Researcher: The target is a nuclear transport factor 2 family protein from Actinomycetota, and the binder is a 63-residue minibinder. How does the starting design sit on it?

Target sequence: MSDELAIRNVVARLAMLSDGGDLEEYVDLFTDDARWDMPGGELQGRDNLLAGAIERRAAGTVGPGSNTRHVIATQTVEVDGDEAVSDAYWQFWVNTATEPSIALFGTYRDRLVRTGGGWKLAHRTIAFG
Starting binder: DEEEELDEQIEEAIERYLRQVVERKKAESDDPSLEIYFFSKRINGYINYYLYIGGKAFRAVQF

Predicted complex (target, then binder):
């Protein structure tokens, strides 16, 4: 598998695991010191990222039973040695079991690094619109 | 001037979705005394959304 395909799979798996997967597998796709920058602040470290995913599952805004999906759409990937950047559009779909619609649209700029365990997310910048 | 219209449209979309979540959580609960609502709070100039469920608040939006 090419590095570009592996990175696209990481970005896709992050969305799928957040939406309905095992959160231990989800957190494994981050580096230990991974950082999210988003409207509302920043999170740093695997423990904080995992806690956020758990909170969204508990709130019912994401995950099983929420009838939502993050869909990764248009994407580019640029690889430079052991580092890479993925830029993607994301769509947040709601009411997926009945009359699905897009509630929100945004972007991810992701920096990934190659590790002994594969490509992992080191830094995600999230924007709406 | 700020682009309040764009911020307001995004905020409306989030709040519309959170209102749906609140309605679903209430419908799933058999306890009519369980308090469920969303609220927002501006921290360092950024709006943050929370869902309150029975005495606990959860950060609800981190897309």
């Amino acid at each position: 598998m090419s590095d570009e395909l592996a990175i696209r799979n990481v970005v896709a798996r992050l969305a799928m695991l957040s939406d309905g997967g095992d959160l231990e597998e989800y957190v494994d796709l981050f580096t230990d010191d991974a950082r999210w920058d988003m409207p509302g602040g920043e999170l740093q470290g695997r423990d904080n990222l995992l806690a956020g995913a758990i909170e969204r599952r508990a709130a019912g805004t994401v995950g099983p039973g929420s009838n939502t999906r993050h869909v990764i759409a248009t994407q580019t990937v640029e690889v430079d040695g052991d580092e890479a950047v993925s830029d993607a559009y994301w769509q947040f779909w709601v009411n997926t079991a009945t009359e699905p619609s897009i509630a929100l649209f945004g972007t991810y700029r992701d920096r990934l690094v190659r590790t002994g365990g594969g490509w992992k997310l080191a830094h995600r910048t999230i924007a709406f619109g | 001037d700020e682009e309040e219209e764009l911020d307001e449209q995004i905020e409306e979309a989030i709040e519309r979705y959170l209102r749906q979540v609140v309605e679903r959580k209430k419908a799933e609960s058999d306890d009519p005394s369980l308090e469920i609502y969303f609220f927002s709070k501006r921290i360092n100039g950024y709006i943050n959304y929370y869902l309150y469920i029975g005495g606990k608040a959860f950060r609800a939006v981190q897309f």

Modeller: It uses one long helix, two strands and the chain's tail. On the helix, the binder's I10, I14 and Y17 face a greasy patch that includes the target's F92, V94, L104 and F128. Further along, V21, R24 and K25 meet the target's A59-T61 stretch. On the strands, Y46 and N48 sit by the target's G40, L51 rests on A59, and R59 pairs with E55 through its backbone. At the tail, Q62 meets the target's M38 and R56, while F63 reaches H70, W90, F92, L104 and F128. All of this is computed: the structures are models, and every verdict I give on binding is a prediction drawn from how the modelled interface scores, not a measurement.

Researcher: Take L51->V, on the second strand. A colleague thinks this variant binds more poorly than the parent, which for now is the starting design. Is that right?

Modeller: No, it is predicted to bind far more strongly, so it becomes the parent. The old leucine and the new valine both rest on the target's A59, and the binder's V21 also gains contact with G60. The mutation stands alone, so the gain is its own. Perhaps the smaller side chain fits better beside that alanine, but the contacts hardly account for so large a change.

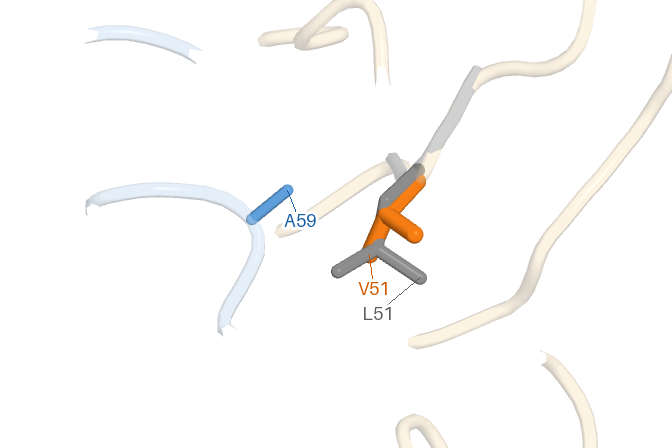
L51->V in close-up, with the old side chain in gray, the new one in orange and the target's A59 in blue. In every panel, a dashed line is a polar contact in that particular model; the discussion ignores those that don't recur across predictions.

Researcher: Next, V21->L on the helix together with F63->N at the tail. Would this variant lose its grip on the target?

Modeller: Yes, its grip is expected to loosen greatly, and the parent stays. F63 packs against the target's H70, W90, F92, L104 and F128. N63 gains a hydrogen bond to H70 but keeps only W90 and F128 as packing partners. L21 holds G60 and loses T61. A likely reason is that a small polar side chain fills a greasy, aromatic pocket poorly, though the pair doesn't show how much each mutation costs.

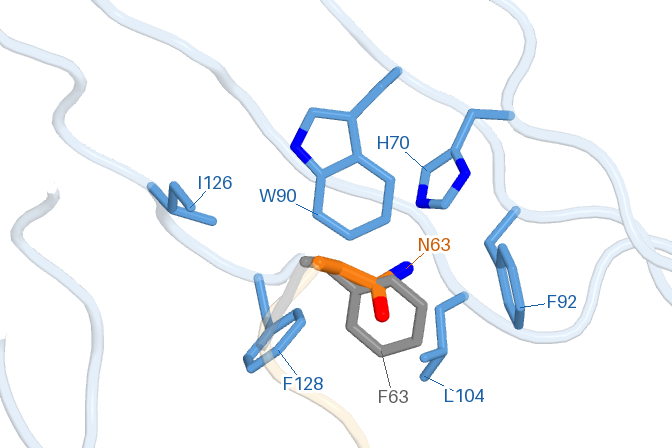
F63->N in close-up, with the target's H70, W90, F92, L104, I126 and F128.

Researcher: Now three together: A13->R on the helix, F58->Y on the third strand and Q62->I near the tail. Does the set help or hurt?

Modeller: Neither; predicted binding is about the same, so the parent is kept. R13 now packs on the target's L104, which A13 only grazes. Y58 keeps all of F58's contacts, with E55, A58 and A59. I62 gives up Q62's hydrogen bond to R56 but adds W36 to M38 and R56. Lost polarity may be offset by greasy contact, though three mutations at once could also hide opposing effects.

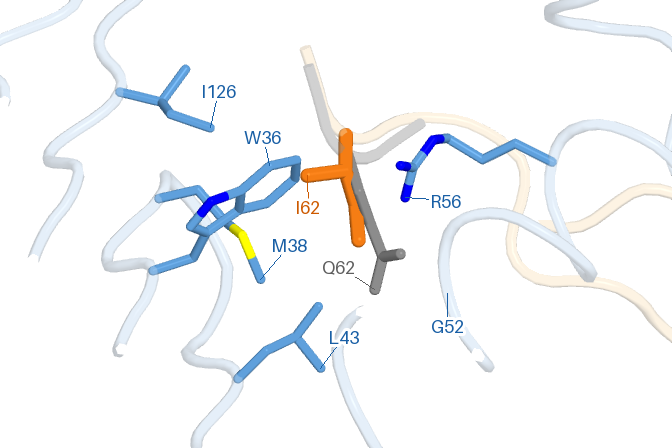
Q62->I in close-up, with the target's W36, M38, L43, G52, R56 and I126.

Researcher: Is it true, as my colleague suspects, that A13->N with F63->Y binds worse than the parent?

Modeller: Yes, the prediction agrees with your colleague, and the parent stands. F63's broad contact with the aromatic patch disappears: Y63 packs only on the target's M38, and the backbone hydrogen bond to Y108 goes too. N13 does little, just grazing A103. The added hydroxyl may sit badly in such a greasy pocket, but A13->N came along, so the blame isn't settled.

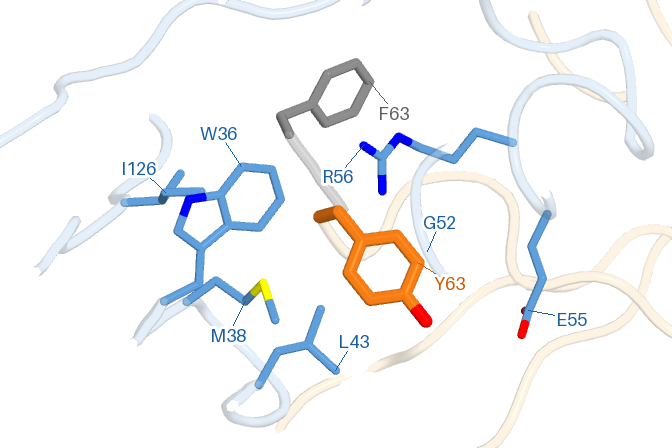
F63->Y in close-up, with the target's W36, M38, L43, G52, E55, R56 and I126.

Researcher: If I14->T on the helix and R59->E on the third strand were made together, would the binder lose grip?

Modeller: Yes, and badly, by the model's estimate; the parent is unchanged. I14 packs on the target's L104. R59's side chain hydrogen-bonds to the backbone of G40, and its own backbone pairs with E55. The variant has no binding pose reliable enough to read new contacts from. One plausible factor is charge, since E59 would put a negative group near the target's negative E55, but the two mutations can't be separated.

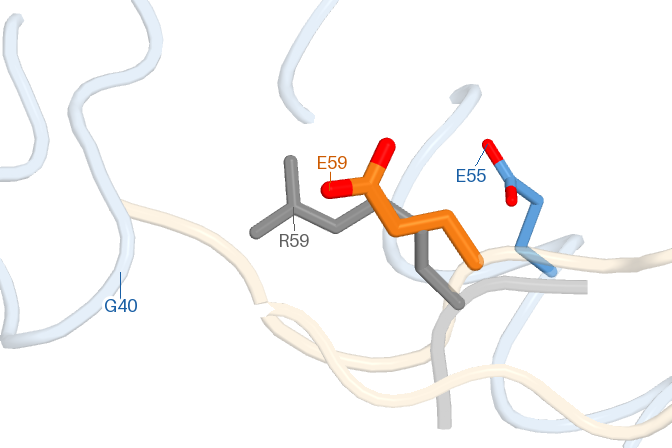
R59->E in close-up, the variant laid onto the earlier design's pose, with the target's G40 and E55.

Researcher: Then A13->R and Y17->F on the helix, plus V61->D near the tail. Help or hurt?

Modeller: It helps, according to the prediction, and this variant becomes the parent. F17 keeps Y17's packing on the target's T61, T68, F92 and V94 but loses the hydrogen bond to the backbone of T61. R13 still only grazes A103 and L104, and D61 only grazes F128, as V61 does. The contacts listed don't explain the gain, and no single mutation can claim it.

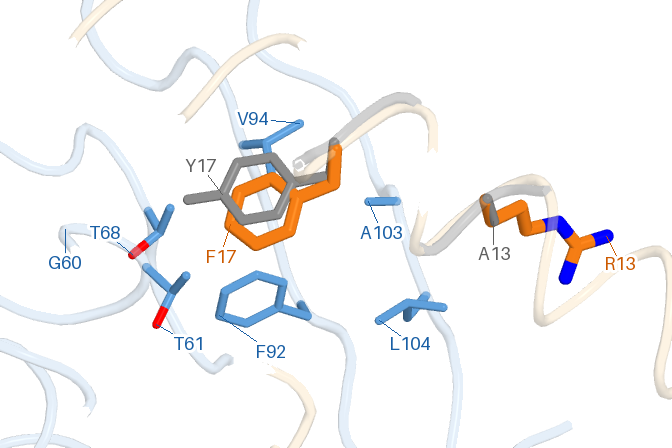
Y17->F and A13->R in close-up, with the target's G60, T61, T68, F92, V94, A103 and L104.

Researcher: On that new parent, my colleague expects I14->Y, V51->I and A60->W to bind more poorly. Do you agree?

Modeller: Yes, the variant is predicted to be far weaker, so the parent holds. There, I14 packs on the target's L104 and F128, V51 on A59, and A60 just brushes T61. With all three replaced by larger side chains, the model settles on no dependable pose. Crowding is a reasonable guess, but which residue causes it is unknown.

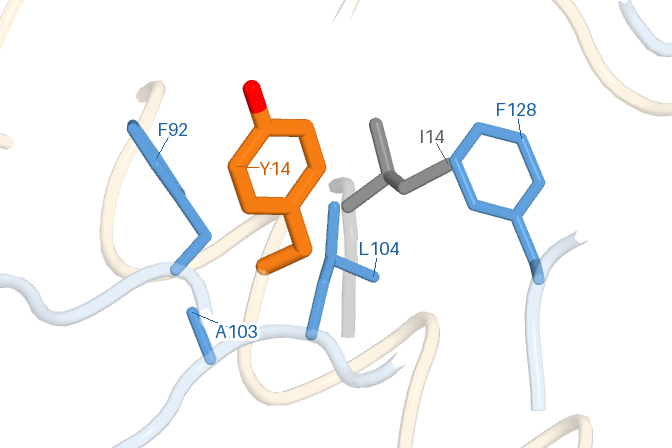
I14->Y in close-up, with the target's F92, A103, L104 and F128.

Researcher: V21->L again, this time alone. Would it cost the binder grip?

Modeller: Yes, some grip is expected to go, and the parent remains. L21 touches both G60 and T61 of the target, where V21 touches only T61, so direct contact actually grows. Nearby, though, the binder's R24 trades its hydrogen bond to the backbone of G60 for one to the backbone of S66. The larger side chain may be disturbing its neighbour.

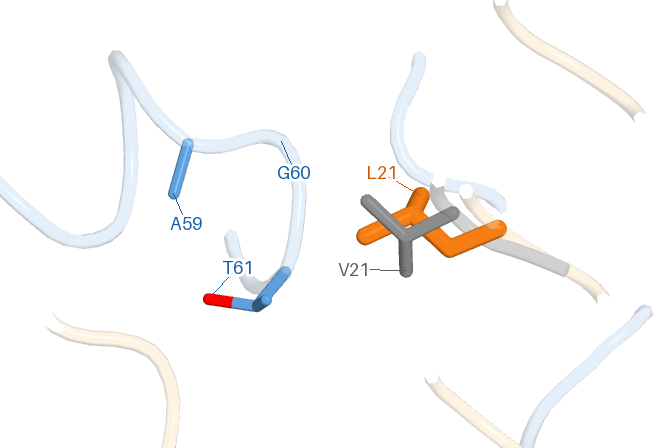
V21->L in close-up, with the target's A59, G60 and T61.

Researcher: A60->N and Q62->E, both near the tail: do they help or hurt?

Modeller: They hurt, in the model's view, and the parent is kept. On paper they look attractive: N60 gains a hydrogen bond to the target's T61, and E62 forms a salt bridge with R56 while packing on W36 and I126. Against that, E62 gives up M38, and F63 loses its backbone hydrogen bond to Y108. The contacts don't settle why the sum is worse.

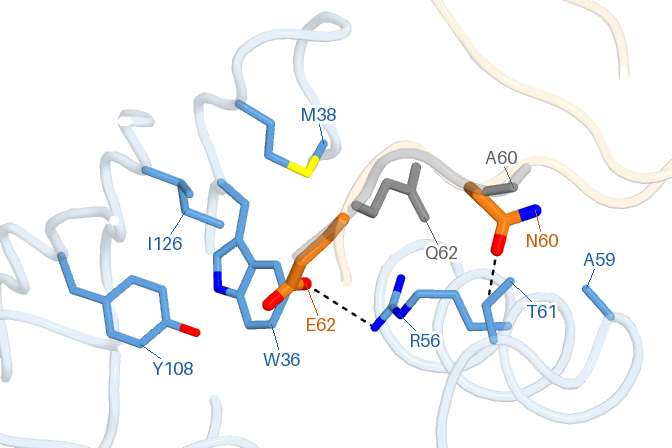
Q62->E and A60->N in close-up, with the target's W36, M38, R56, A59, T61, Y108 and I126.

Researcher: My colleague doubts a helix variant with F17->Y, L18->V and R24->K. Does it bind worse than the parent?

Modeller: Yes, your colleague's doubt matches the prediction, and the parent stays. Y17 regains the hydrogen bond to the backbone of the target's T61 but loses T68. V18 grazes T61 just as L18 does. R24 bonds to the backbones of G60 and G65 and packs on S66; K24 keeps only the G65 bond. Lysine has fewer groups for hydrogen bonding than arginine, which may matter here, but the mutations are not separated.

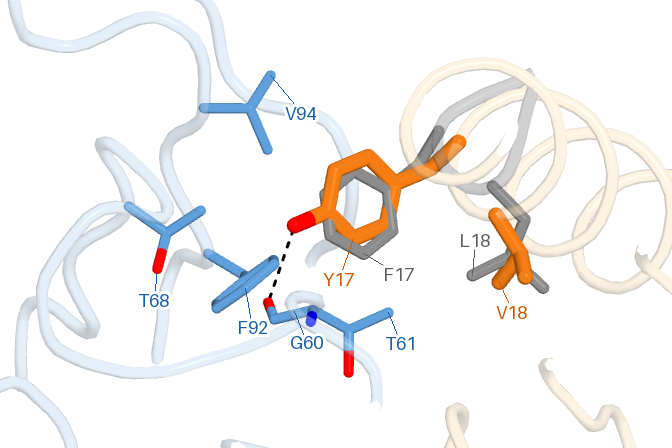
F17->Y and L18->V in close-up, with the target's G60, T61, T68, F92 and V94.

Researcher: Suppose Q20->L, N48->Q and Q62->M are made together. Does the grip loosen?

Modeller: No, it is predicted to stay about the same, so the parent isn't replaced. L20 swaps Q20's hydrogen bond to the target's N95 for packing on V94. Q48 keeps N48's packing on G40 and its hydrogen bond to that backbone. M62 loses the bond to R56 but still packs there and on M38, adding G52. Polar losses and greasy gains may roughly cancel.

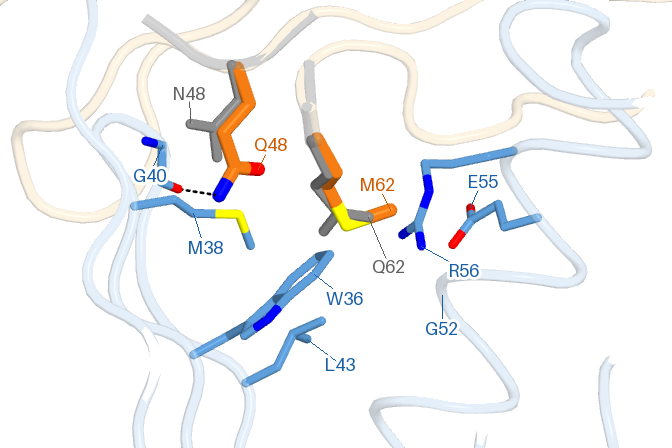
Q62->M and N48->Q in close-up, with the target's W36, M38, G40, L43, G52, E55 and R56.

Researcher: R59->L on its own: help or hurt?

Modeller: It hurts, by prediction, and the parent stands. R59 packs on the target's E55. L59 loses that packing, although its backbone now hydrogen-bonds to E55. The likely cost is the positive charge beside a negative residue, which leucine cannot supply.

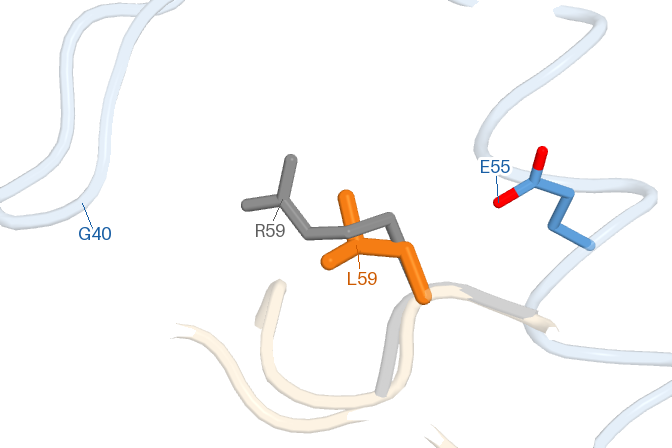
R59->L in close-up, with the target's G40 and E55.

Researcher: I10->E with Q20->R, both on the helix. My colleague says this binds more poorly; is that so?

Modeller: Yes, and the predicted loss is large, so the parent is unchanged. I10 packs on the target's F128, and Q20 hydrogen-bonds to N95. The variant gives no trustworthy pose. Placing a charged side chain against a greasy phenylalanine is a probable cause, though Q20->R may contribute.

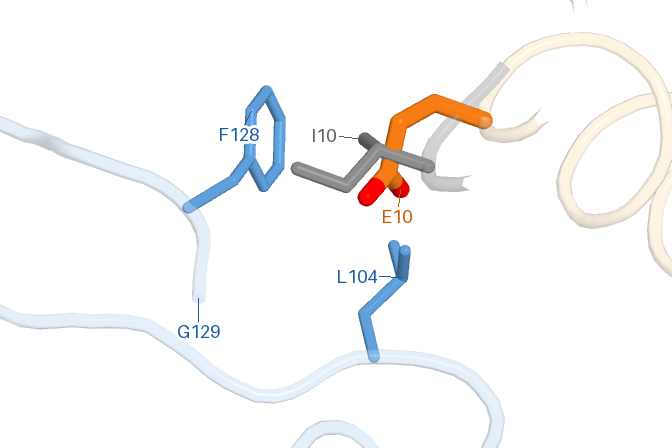
I10->E in close-up, the variant laid onto the earlier design's pose, with the target's L104, F128 and G129.

Researcher: What about Y46->E on the second strand with Q62->I at the tail? Would it lose grip?

Modeller: No, its grip is expected to tighten, and this variant becomes the parent. E46 packs on the target's G40, where Y46 packs on P39. Q62 sits on M38 and R56, with a hydrogen bond to R56; I62 moves to W90, F92 and L104, and its backbone bonds to H70. Greasy isoleucine suits that new setting, which may help, but Y46->E shares any credit.

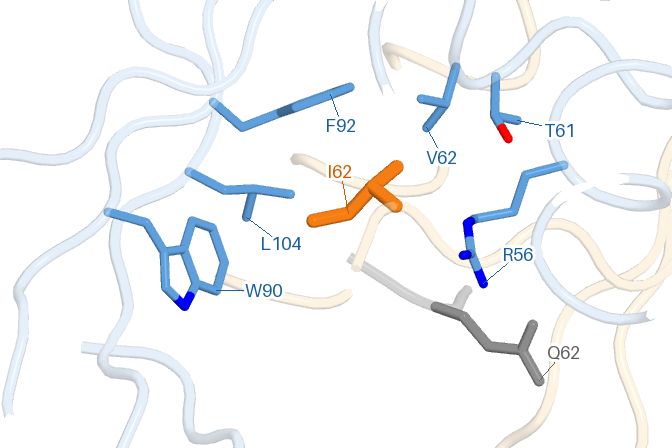
Q62->I in close-up, the old binder laid onto the new pose, with the target's R56, T61, V62, W90, F92 and L104.

Researcher: From there, R13->Y and V51->A. Help or hurt?

Modeller: They hurt, the prediction says, and the parent is kept. R13 packs on the target's L104, while Y13 only skims A103 and L104. A51 still touches A59, but K25 loses its hydrogen bond to the backbone of A58. Alanine's smaller side chain may fill the space less well, though the two mutations can't be told apart.

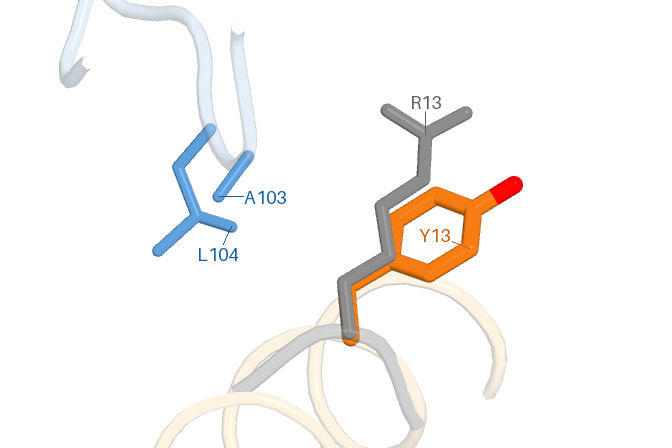
R13->Y in close-up, with the target's A103 and L104.

Researcher: And N48->G alone? My colleague thinks it weakens binding.

Modeller: Your colleague is right, as far as the model can tell, and the parent stays. N48 packs on the target's G40 and hydrogen-bonds to its backbone. G48 has no side chain to do either and keeps no steady contact, which is the probable reason.

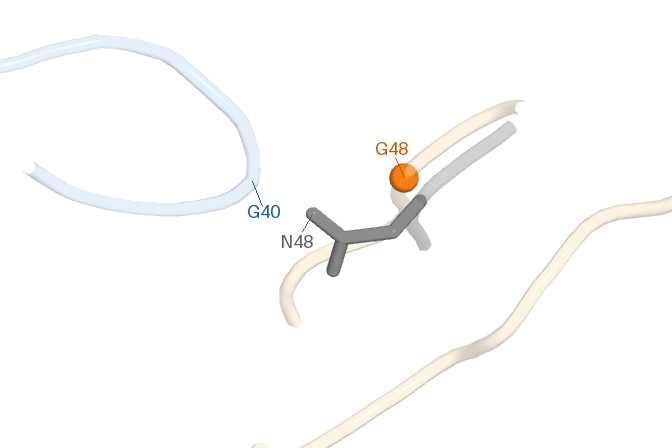
N48->G in close-up, with the target's G40.

Researcher: So which design is the overall best, and how does it compare with the start?

Modeller: It is the variant that brought in E46 and I62, on top of V51, R13, F17 and D61. It is predicted to bind far more strongly than the starting design.

Final binder: DEEEELDEQIEERIERFLRQVVERKKAESDDPSLEIYFFSKRINGEINYYVYIGGKAFRADIF

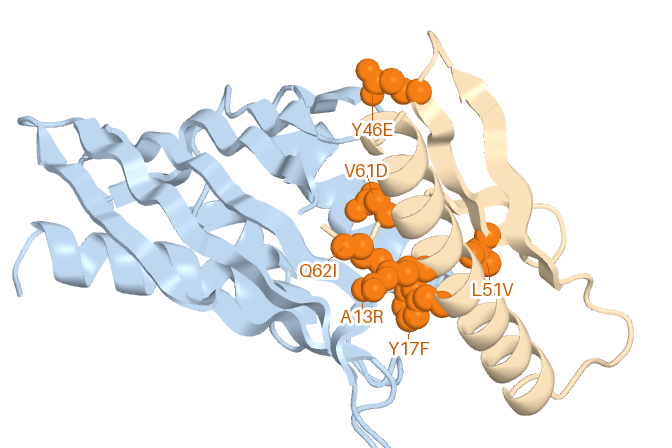
The whole final complex, with the target in pale blue, the binder in pale orange and the side chains that differ from the start as orange spheres.

Researcher: What does this target want from a binder, then?

Modeller: The predictions favor a greasy helix face: isoleucine at 10 and 14, against the target's L104 and F128, and phenylalanine at 17, against T61, T68, F92 and V94. Every variant that changes 10 or 14 does far worse, though always with other mutations alongside. At 63, keep phenylalanine; asparagine and tyrosine both appear only in weaker variants, again in company.

The clearest lessons come from single mutations. Valine beats leucine at 51 and at 21, both near the A59-T61 stretch. Arginine at 59 beats leucine beside the target's E55, and asparagine at 48 beats glycine beside G40, where glutamine also seems tolerable.

Position 62 is more forgiving: isoleucine and methionine each appear in variants that match the parent, and isoleucine also in one that improves on it. The support for R13, D61 and E46 is real but shared with their companions.

What to avoid is charge or lost bulk on the greasy face, oversized side chains where the fit is close, and negative charge near E55. Nor should a new hydrogen bond or salt bridge be taken as a gain by itself: N60 and E62 add both, and the variant is still predicted to be weaker.